# Shaping an antibody against antibiotic biosynthesis monooxygenase

This site on a bacterial antibiotic biosynthesis monooxygenase mixes oily side chains with charged ones. A binder must cover the former without stranding the latter away from water or a partner. Every structure and binding verdict here is computed rather than measured.

Target sequence: MIEAVSKLFAKEDKIEDLISVFKEMVEPTKKEKGYILYEMYQDKDNPSVLIVLEQWESKEDFDAHCSSEHFYRIVPQMLACMDKESEVNICHRVA

Starting antibody Fv: VH: QVQLVQSGAEVKKPGASVKVSCKASGYTLELYAMNWMRQAPGQGLEWMGWILKWRDATTYADKFQGRVTFTLDTSISTAYMELSRLRSDDTAVYYCARALNLGLFPIPAKWGQGTLVTVSS VL: DVVMTQSPLSLPVTLGQPASISCRSSQSVLHLGLFNFLHWYLQKPGQSPQLLIYLASLQYWGVPDRFSGSGSGTDFTLKISRVEAEDVGVYYCMQSLHEPYTFGQGTKLEIK

Folding the sequences together gives this model.
């Protein structure tokens, strides 16, 4: 199982655009082999901070997601809405 | 913030090897591809390959296959490029560069300051 | 190998005027019909290269808006709308679709 946590930093005037573009990723991602969880959350105190939680059955499934048509189409649009690079951690559950 | 600090200049004789270090800070070294490039004096840029430990993947440009090795020491957040059987046309500034993003975007984005390797007989 | 050909190789420009640099690849760098794996770098005198534009048209973070990229397939252009003194250096295009990844020859921009 692969678990990933990503923190995204939106440009203040692009927060809703980033959320909207991410929503386009959701349905294609749910159809992928090994999909378990793919969700975005907004920090309540800092609306420009978005958190993406992902779970995949295997490393190979996560890698396939990162090379999918919808990934290549949508991720560059997300990057254009951000004011700096994201923070990404590959994790495992400890509690 | 992401920083890449490379080892100092080296002077080598033909036939020797050189190992250039690239110390990373501000991110988790093994999660992003590390590219290696070089630039001969007064010349353009040449890609040598990349390493991504997270996927156990290493790619070397065919020209360097068999002479170059990329490694990581994650305990000290340092990438290494070792080039063996040096010849005078290996004289260049060698650069490490971290990829822009995870996965299939190994686009060189954050560059080290460069390491001059001079090979002279 | 994919050959990246830049034009011009030397580009003297008057401060405040526009500049344009062409890059042509010997093979298409368009992936999946969606994205061009074509990137632009500036190497200022005595410095390492810095990323300006990635995927043909996307500005890297912190790059001034006067830099823009366009093109698709095999023909690409970098434009600087108003050249400033800090823009002096050598500009490289690079493709990262076909291994080995390859750079153009460089275009030296200088103030005349």

Numbering runs sequentially along each chain. Antibody residues are marked heavy or light, and unmarked residues are the target's. Each step mutates the baseline, the best design so far.

## Step 1: heavy W54D

Heavy W54, in CDR-H2, lies against K59, F62, D63 and I90, its backbone hydrogen-bonding to K59. How does aspartate affect predicted binding?

Result: Negatively. The aspartate cannot be placed reliably. A small acid probably covers F62 and I90 poorly and may repel D63.

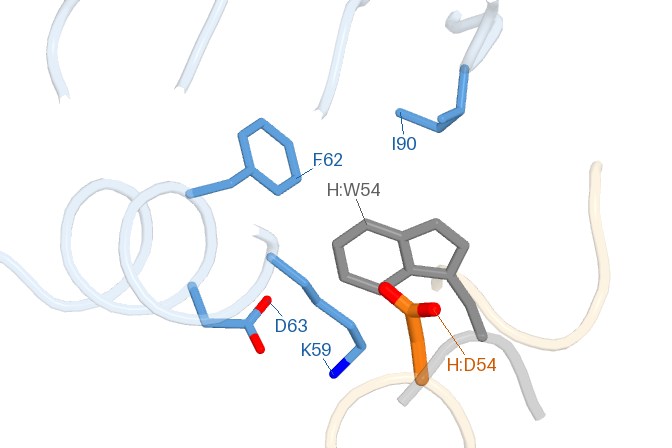
Heavy W54D, with the old side chain gray, the new one orange, and target K59, F62, D63 and I90 blue. Here and below, any dashes link polar atoms that lie close in one sampled model; only those that persist from model to model count as bonds in the text.

## Step 2: heavy L104W

Heavy L104, in CDR-H3, touches S67 and Y72. Does binding rise with tryptophan?

Result: No, predicted binding stays about flat, so the baseline stands. The ring only grazes Y72, and heavy R55 loses D63. The extra bulk apparently goes unused.

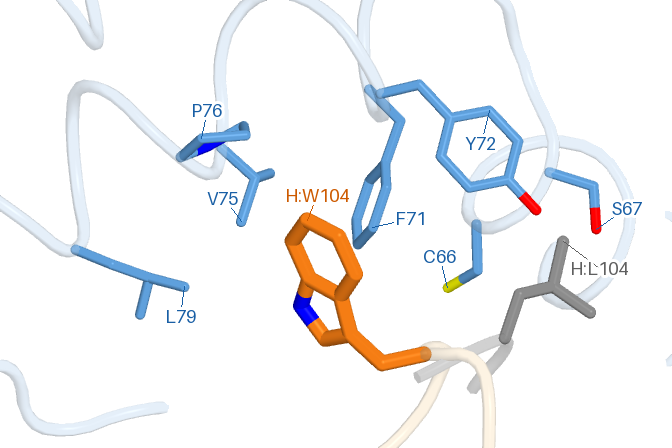
Heavy L104W near target S67, F71 and Y72.

## Step 3: heavy R55S

Heavy R55, in CDR-H2, forms a salt bridge with D63. How does serine change binding?

Result: It leaves modelled binding much as is, and is not adopted. Serine merely brushes K59, suggesting the bridge contributes little.

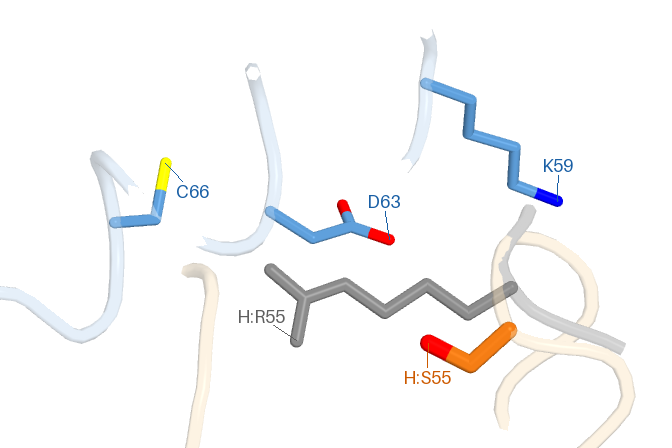
Heavy R55S with target K59, D63 and C66.

## Step 4: heavy Y32H and W54Y

Heavy Y32, in CDR-H1, skims E85 and V88, while heavy W54 covers K59, F62, D63 and I90. Would you keep or drop this pair of mutations?

Result: Either way; computed binding hardly shifts, and the baseline stays. Histidine skims E85, and tyrosine holds K59, F62 and I90, perhaps enough to substitute here.

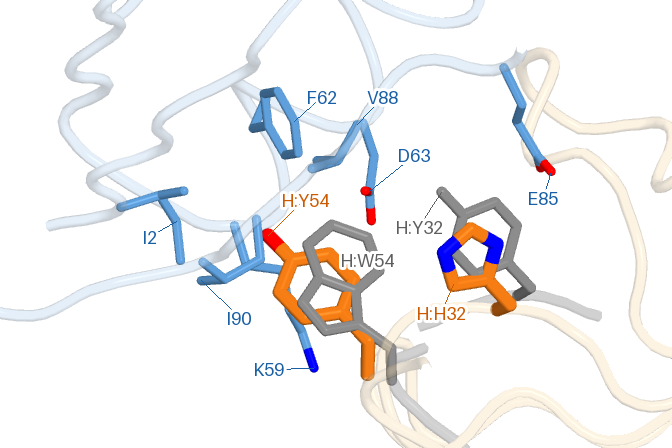
Heavy Y32H and W54Y with target K59, F62, E85 and I90.

## Step 5: heavy T28N and L102F

Heavy T28, in CDR-H1, makes no lasting contact, and heavy L102, in CDR-H3, rests on V88. Are these mutations an upgrade?

Result: Yes, a predicted upgrade, and both join the baseline. Phenylalanine meets F62 and C66, while asparagine stays unengaged. The ring is the likelier cause, though this step cannot separate them.

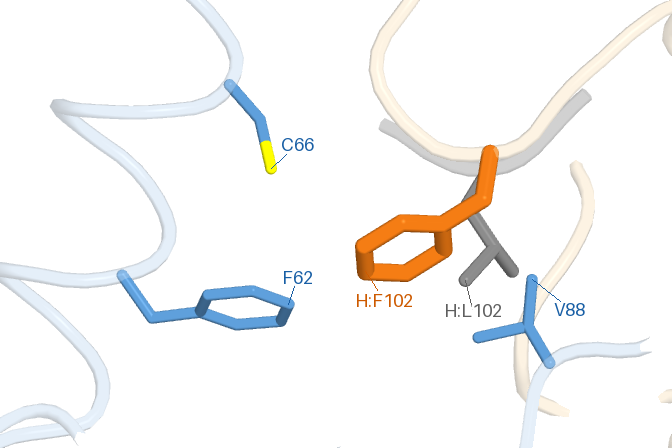
Heavy L102F with target F62, C66 and V88.

## Step 6: heavy W54Y

Heavy W54 now touches I2, K59, F62 and I90 and hydrogen-bonds to K59 and D63. Will tyrosine hold the target less tightly?

Result: Yes, far less tightly in the prediction. It keeps K59 and F62 but loses I2, I90 and the D63 bond. Its tolerance in step 4 apparently depends on the surrounding sequence.

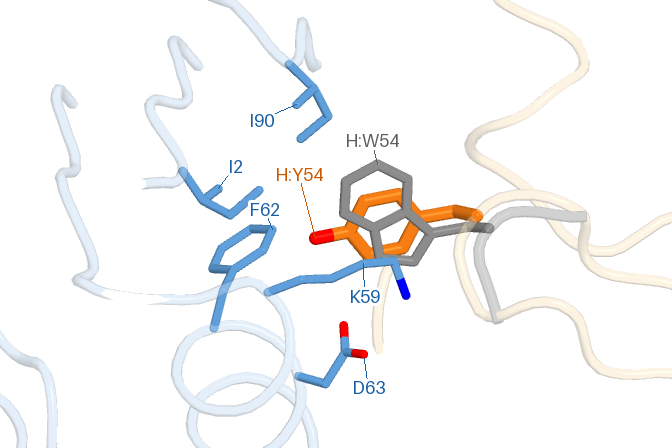
Heavy W54Y among target I2, K59, F62, D63 and I90.

## Step 7: heavy P106F

Heavy P106, in CDR-H3, has no stable contact with the target. How is binding affected by phenylalanine?

Result: Positively, with a large predicted gain, and it enters the baseline. The new ring also lacks stable contact, but heavy F102 moves from F62 and C66 to F71, Y72 and V75. Replacing proline may let the loop reshape.

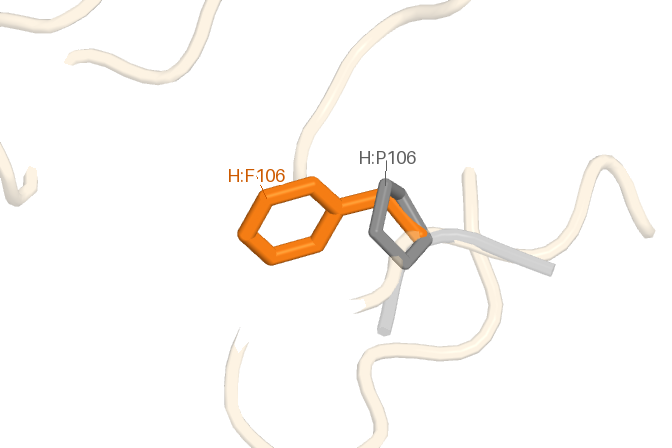
Heavy P106F, with no target residue near enough to draw.

## Step 8: heavy W54E and R55N

Heavy W54 covers K59, F62 and I90 and hydrogen-bonds to D63, which heavy R55 also touches. Does binding rise after both mutations?

Result: No, predicted binding falls steeply. Glutamate forms a salt bridge with K59, and asparagine hydrogen-bonds to the same lysine. These polar links seemingly cannot replace aromatic packing.

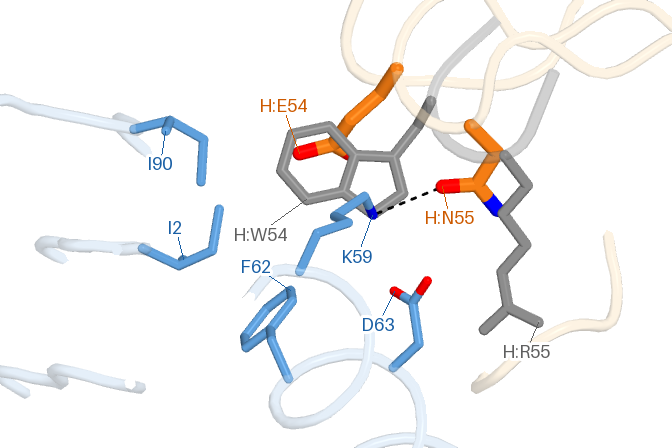
Heavy W54E and R55N near target K59, F62 and D63.

## Step 9: light W61R

Light W61, in CDR-L2, lies along L79, D83, K84 and E85 and hydrogen-bonds to the M82 backbone. What does arginine do to binding?

Result: It severely erodes modelled binding. Arginine's position is unresolved, but ring shape may matter more here than complementing nearby acids.

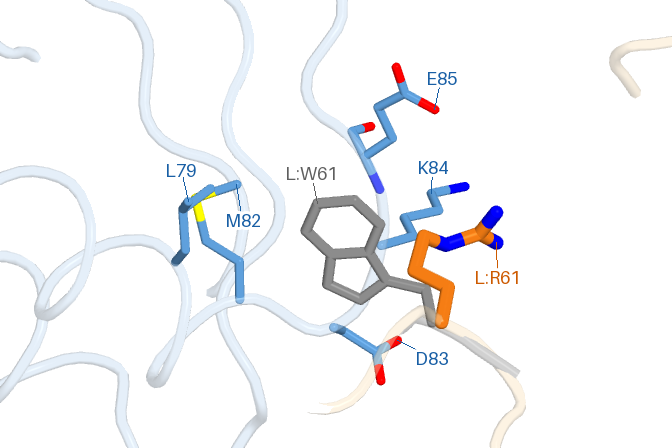
Light W61R beside target L79, M82, D83 and E85.

## Step 10: heavy W54L

Heavy W54 packs against K59, F62 and I90 and bonds to D63. Would you keep a leucine variant?

Result: Drop it; predicted binding suffers badly. Only its backbone hydrogen bond to K59 survives, so hydrophobicity without tryptophan's reach seems insufficient.

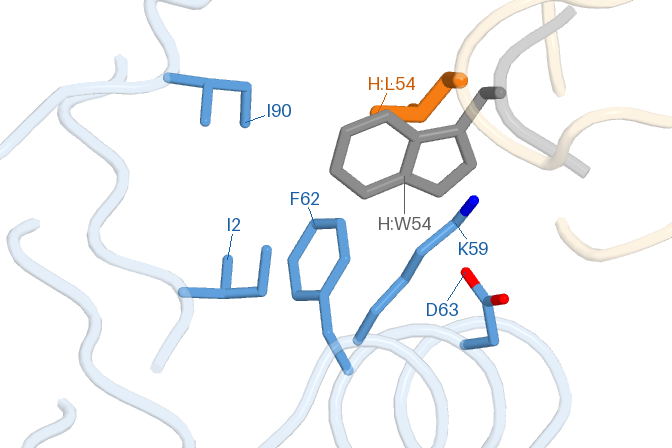
Heavy W54L with target K59, F62, D63 and I90.

## Step 11: light Y54E

Light Y54, a framework residue, only brushes L79. Is glutamate an upgrade?

Result: No, it is a large predicted downgrade. Glutamate also brushes L79, so direct contacts explain little. Heavy F102 leaves F71, Y72 and V75 for F62, hinting that the mutation disturbs CDR-H3.

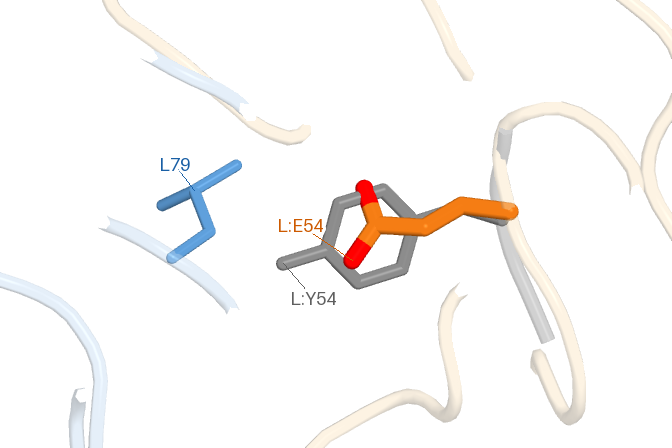
Light Y54E beside target L79.

## Step 12: light L58Y and W61R

In CDR-L2, light L58 covers P76, L79 and A80, while light W61 engages L79 and M82 through E85. Will the target be bound less tightly?

Result: Yes, modelled binding is far weaker. Neither new residue is placed with confidence. Given step 9, arginine alone could explain the loss.

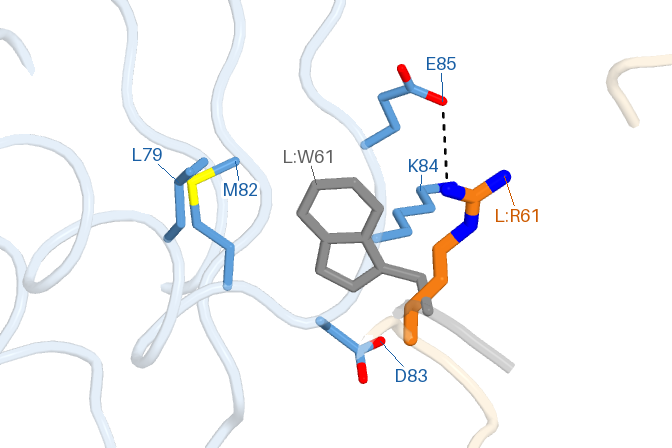
Light W61R with target L79, M82, K84 and E85.

## Step 13: light F35V

Light F35, in CDR-L1, contacts Y72 and P76. How does valine affect predicted binding?

Result: Positively, and it joins the baseline. Valine retains Y72, which light F37 now also touches. Heavy F102 reaches L79, and heavy G103 and C66 form a backbone-to-backbone hydrogen bond. Less bulk may let neighbouring loops settle closer.

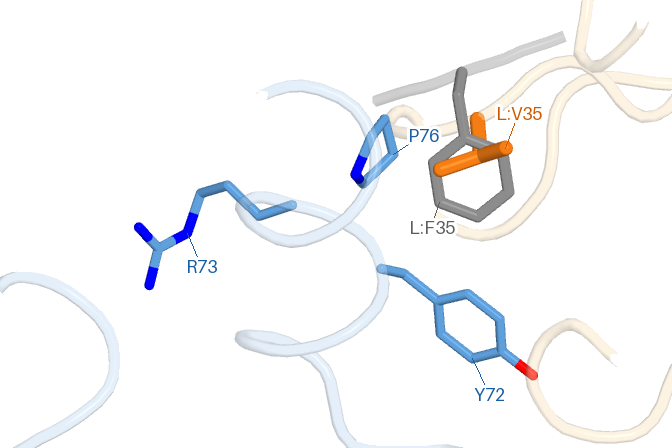
Light F35V near target Y72, R73 and P76.

## Step 14: heavy R98Y and light L58W

Heavy R98, in CDR-H3, forms a salt bridge with E85, and light L58 covers P76, L79 and A80. Does binding rise with two aromatics?

Result: No, it is predicted to fall. Tyrosine only grazes E85, and tryptophan trades L79 for Q77. The lost bridge, the added bulk or both could be responsible.

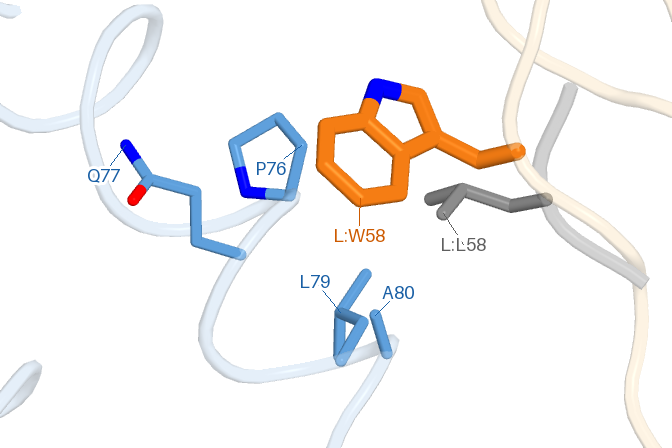
Light L58W with target P76, Q77, L79 and A80.

## Step 15: heavy F102L

Heavy F102 nestles among F71, Y72, V75, P76 and L79. How does restoring leucine change binding?

Result: It erodes computed binding. Leucine scarcely reaches V88, and the backbone hydrogen bonds of heavy G103 and heavy L104 disappear. This isolates the phenylalanine's contribution, which is probably to anchor the loop.

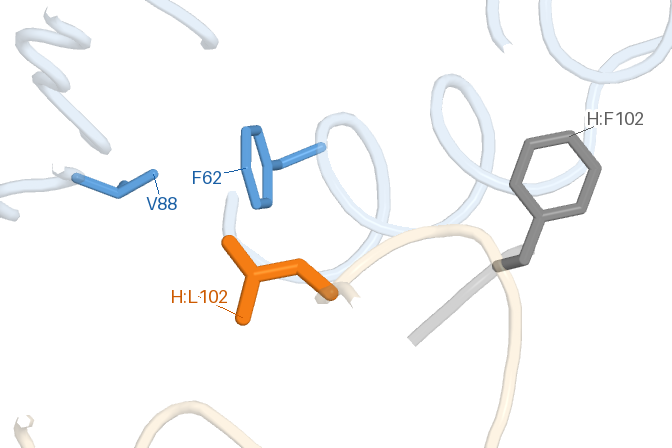
Heavy F102L near target F62 and V88, with the old binder overlaid on the new pose.

## Step 16: heavy F102L and light L34P

Heavy F102 fills that same patch, while light L34, in CDR-L1, touches E69, Y72 and R73. Would you keep or drop this variant?

Result: Drop it; predicted binding suffers greatly. Leucine rests on V88, proline makes no lasting contact, and light V35 loses Y72. The fall exceeds that of step 15, suggesting that proline adds its own penalty.

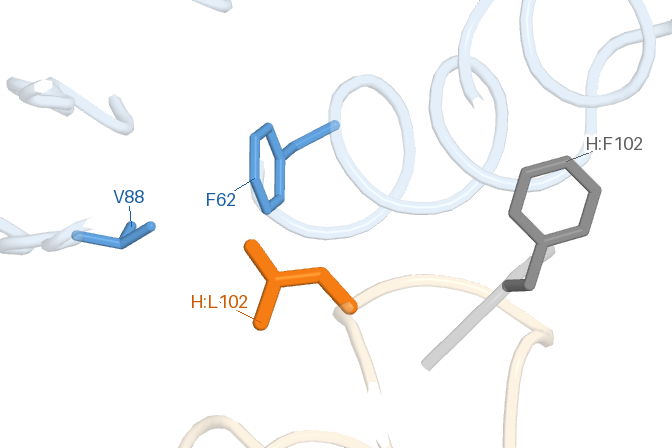
Heavy F102L with target F62 and V88, the old binder superimposed on the new pose.

## Step 17: heavy W54M and light W61L

Heavy W54 spans I2, K59, F62, D63 and I90, and light W61 spans L79 and M82 through E85. Is replacing both an upgrade?

Result: No, it is a predicted downgrade. Methionine keeps F62 and the backbone bond to K59, while leucine keeps D83 through E85. Lost packing and side-chain hydrogen bonds probably contribute, though each mutation's share is unknown.

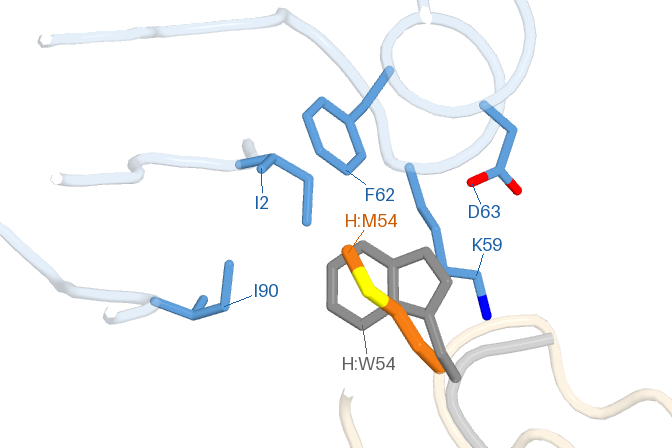
Heavy W54M among target I2, K59, F62, D63 and I90.

## Which design comes out best?

The step 13 design is predicted to bind far better than the start, with a confidently modelled interface. It carries heavy T28N, heavy L102F, heavy P106F and light F35V.

Final sequence: VH: QVQLVQSGAEVKKPGASVKVSCKASGYNLELYAMNWMRQAPGQGLEWMGWILKWRDATTYADKFQGRVTFTLDTSISTAYMELSRLRSDDTAVYYCARALNFGLFFIPAKWGQGTLVTVSS VL: DVVMTQSPLSLPVTLGQPASISCRSSQSVLHLGLVNFLHWYLQKPGQSPQLLIYLASLQYWGVPDRFSGSGSGTDFTLKISRVEAEDVGVYYCMQSLHEPYTFGQGTKLEIK

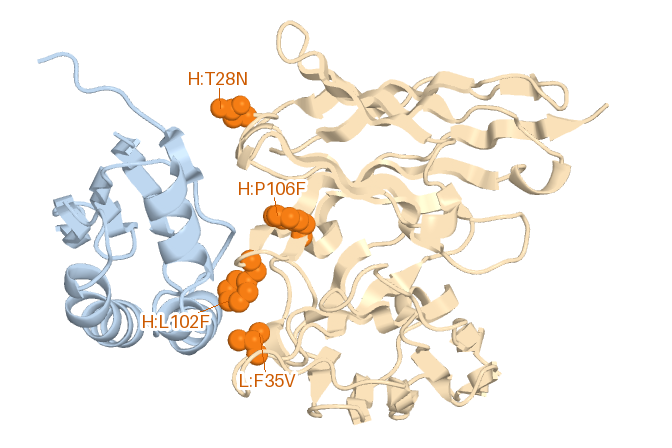
The final complex, with the target pale blue, the binder pale orange and mutated side chains as orange spheres.

## What does this target want?

The predictions favor three aromatic anchors. Heavy W54 covers F62 and I90 while hydrogen-bonding to D63, light W61 lies along M82 through E85, and heavy F102 fills the hydrophobic patch around F71 and V75. Light L34 and light L58 add aliphatic packing, and heavy R98 pairs with E85, though these last two are tested only together.

Supporting positions seem to act through loop fit: the models prefer phenylalanine at heavy 106, the smaller valine at light 35 and tyrosine at light 54. They argue against shrinking the anchors, swapping either tryptophan for a charged residue, or placing glutamate at light 54 or proline at light 34.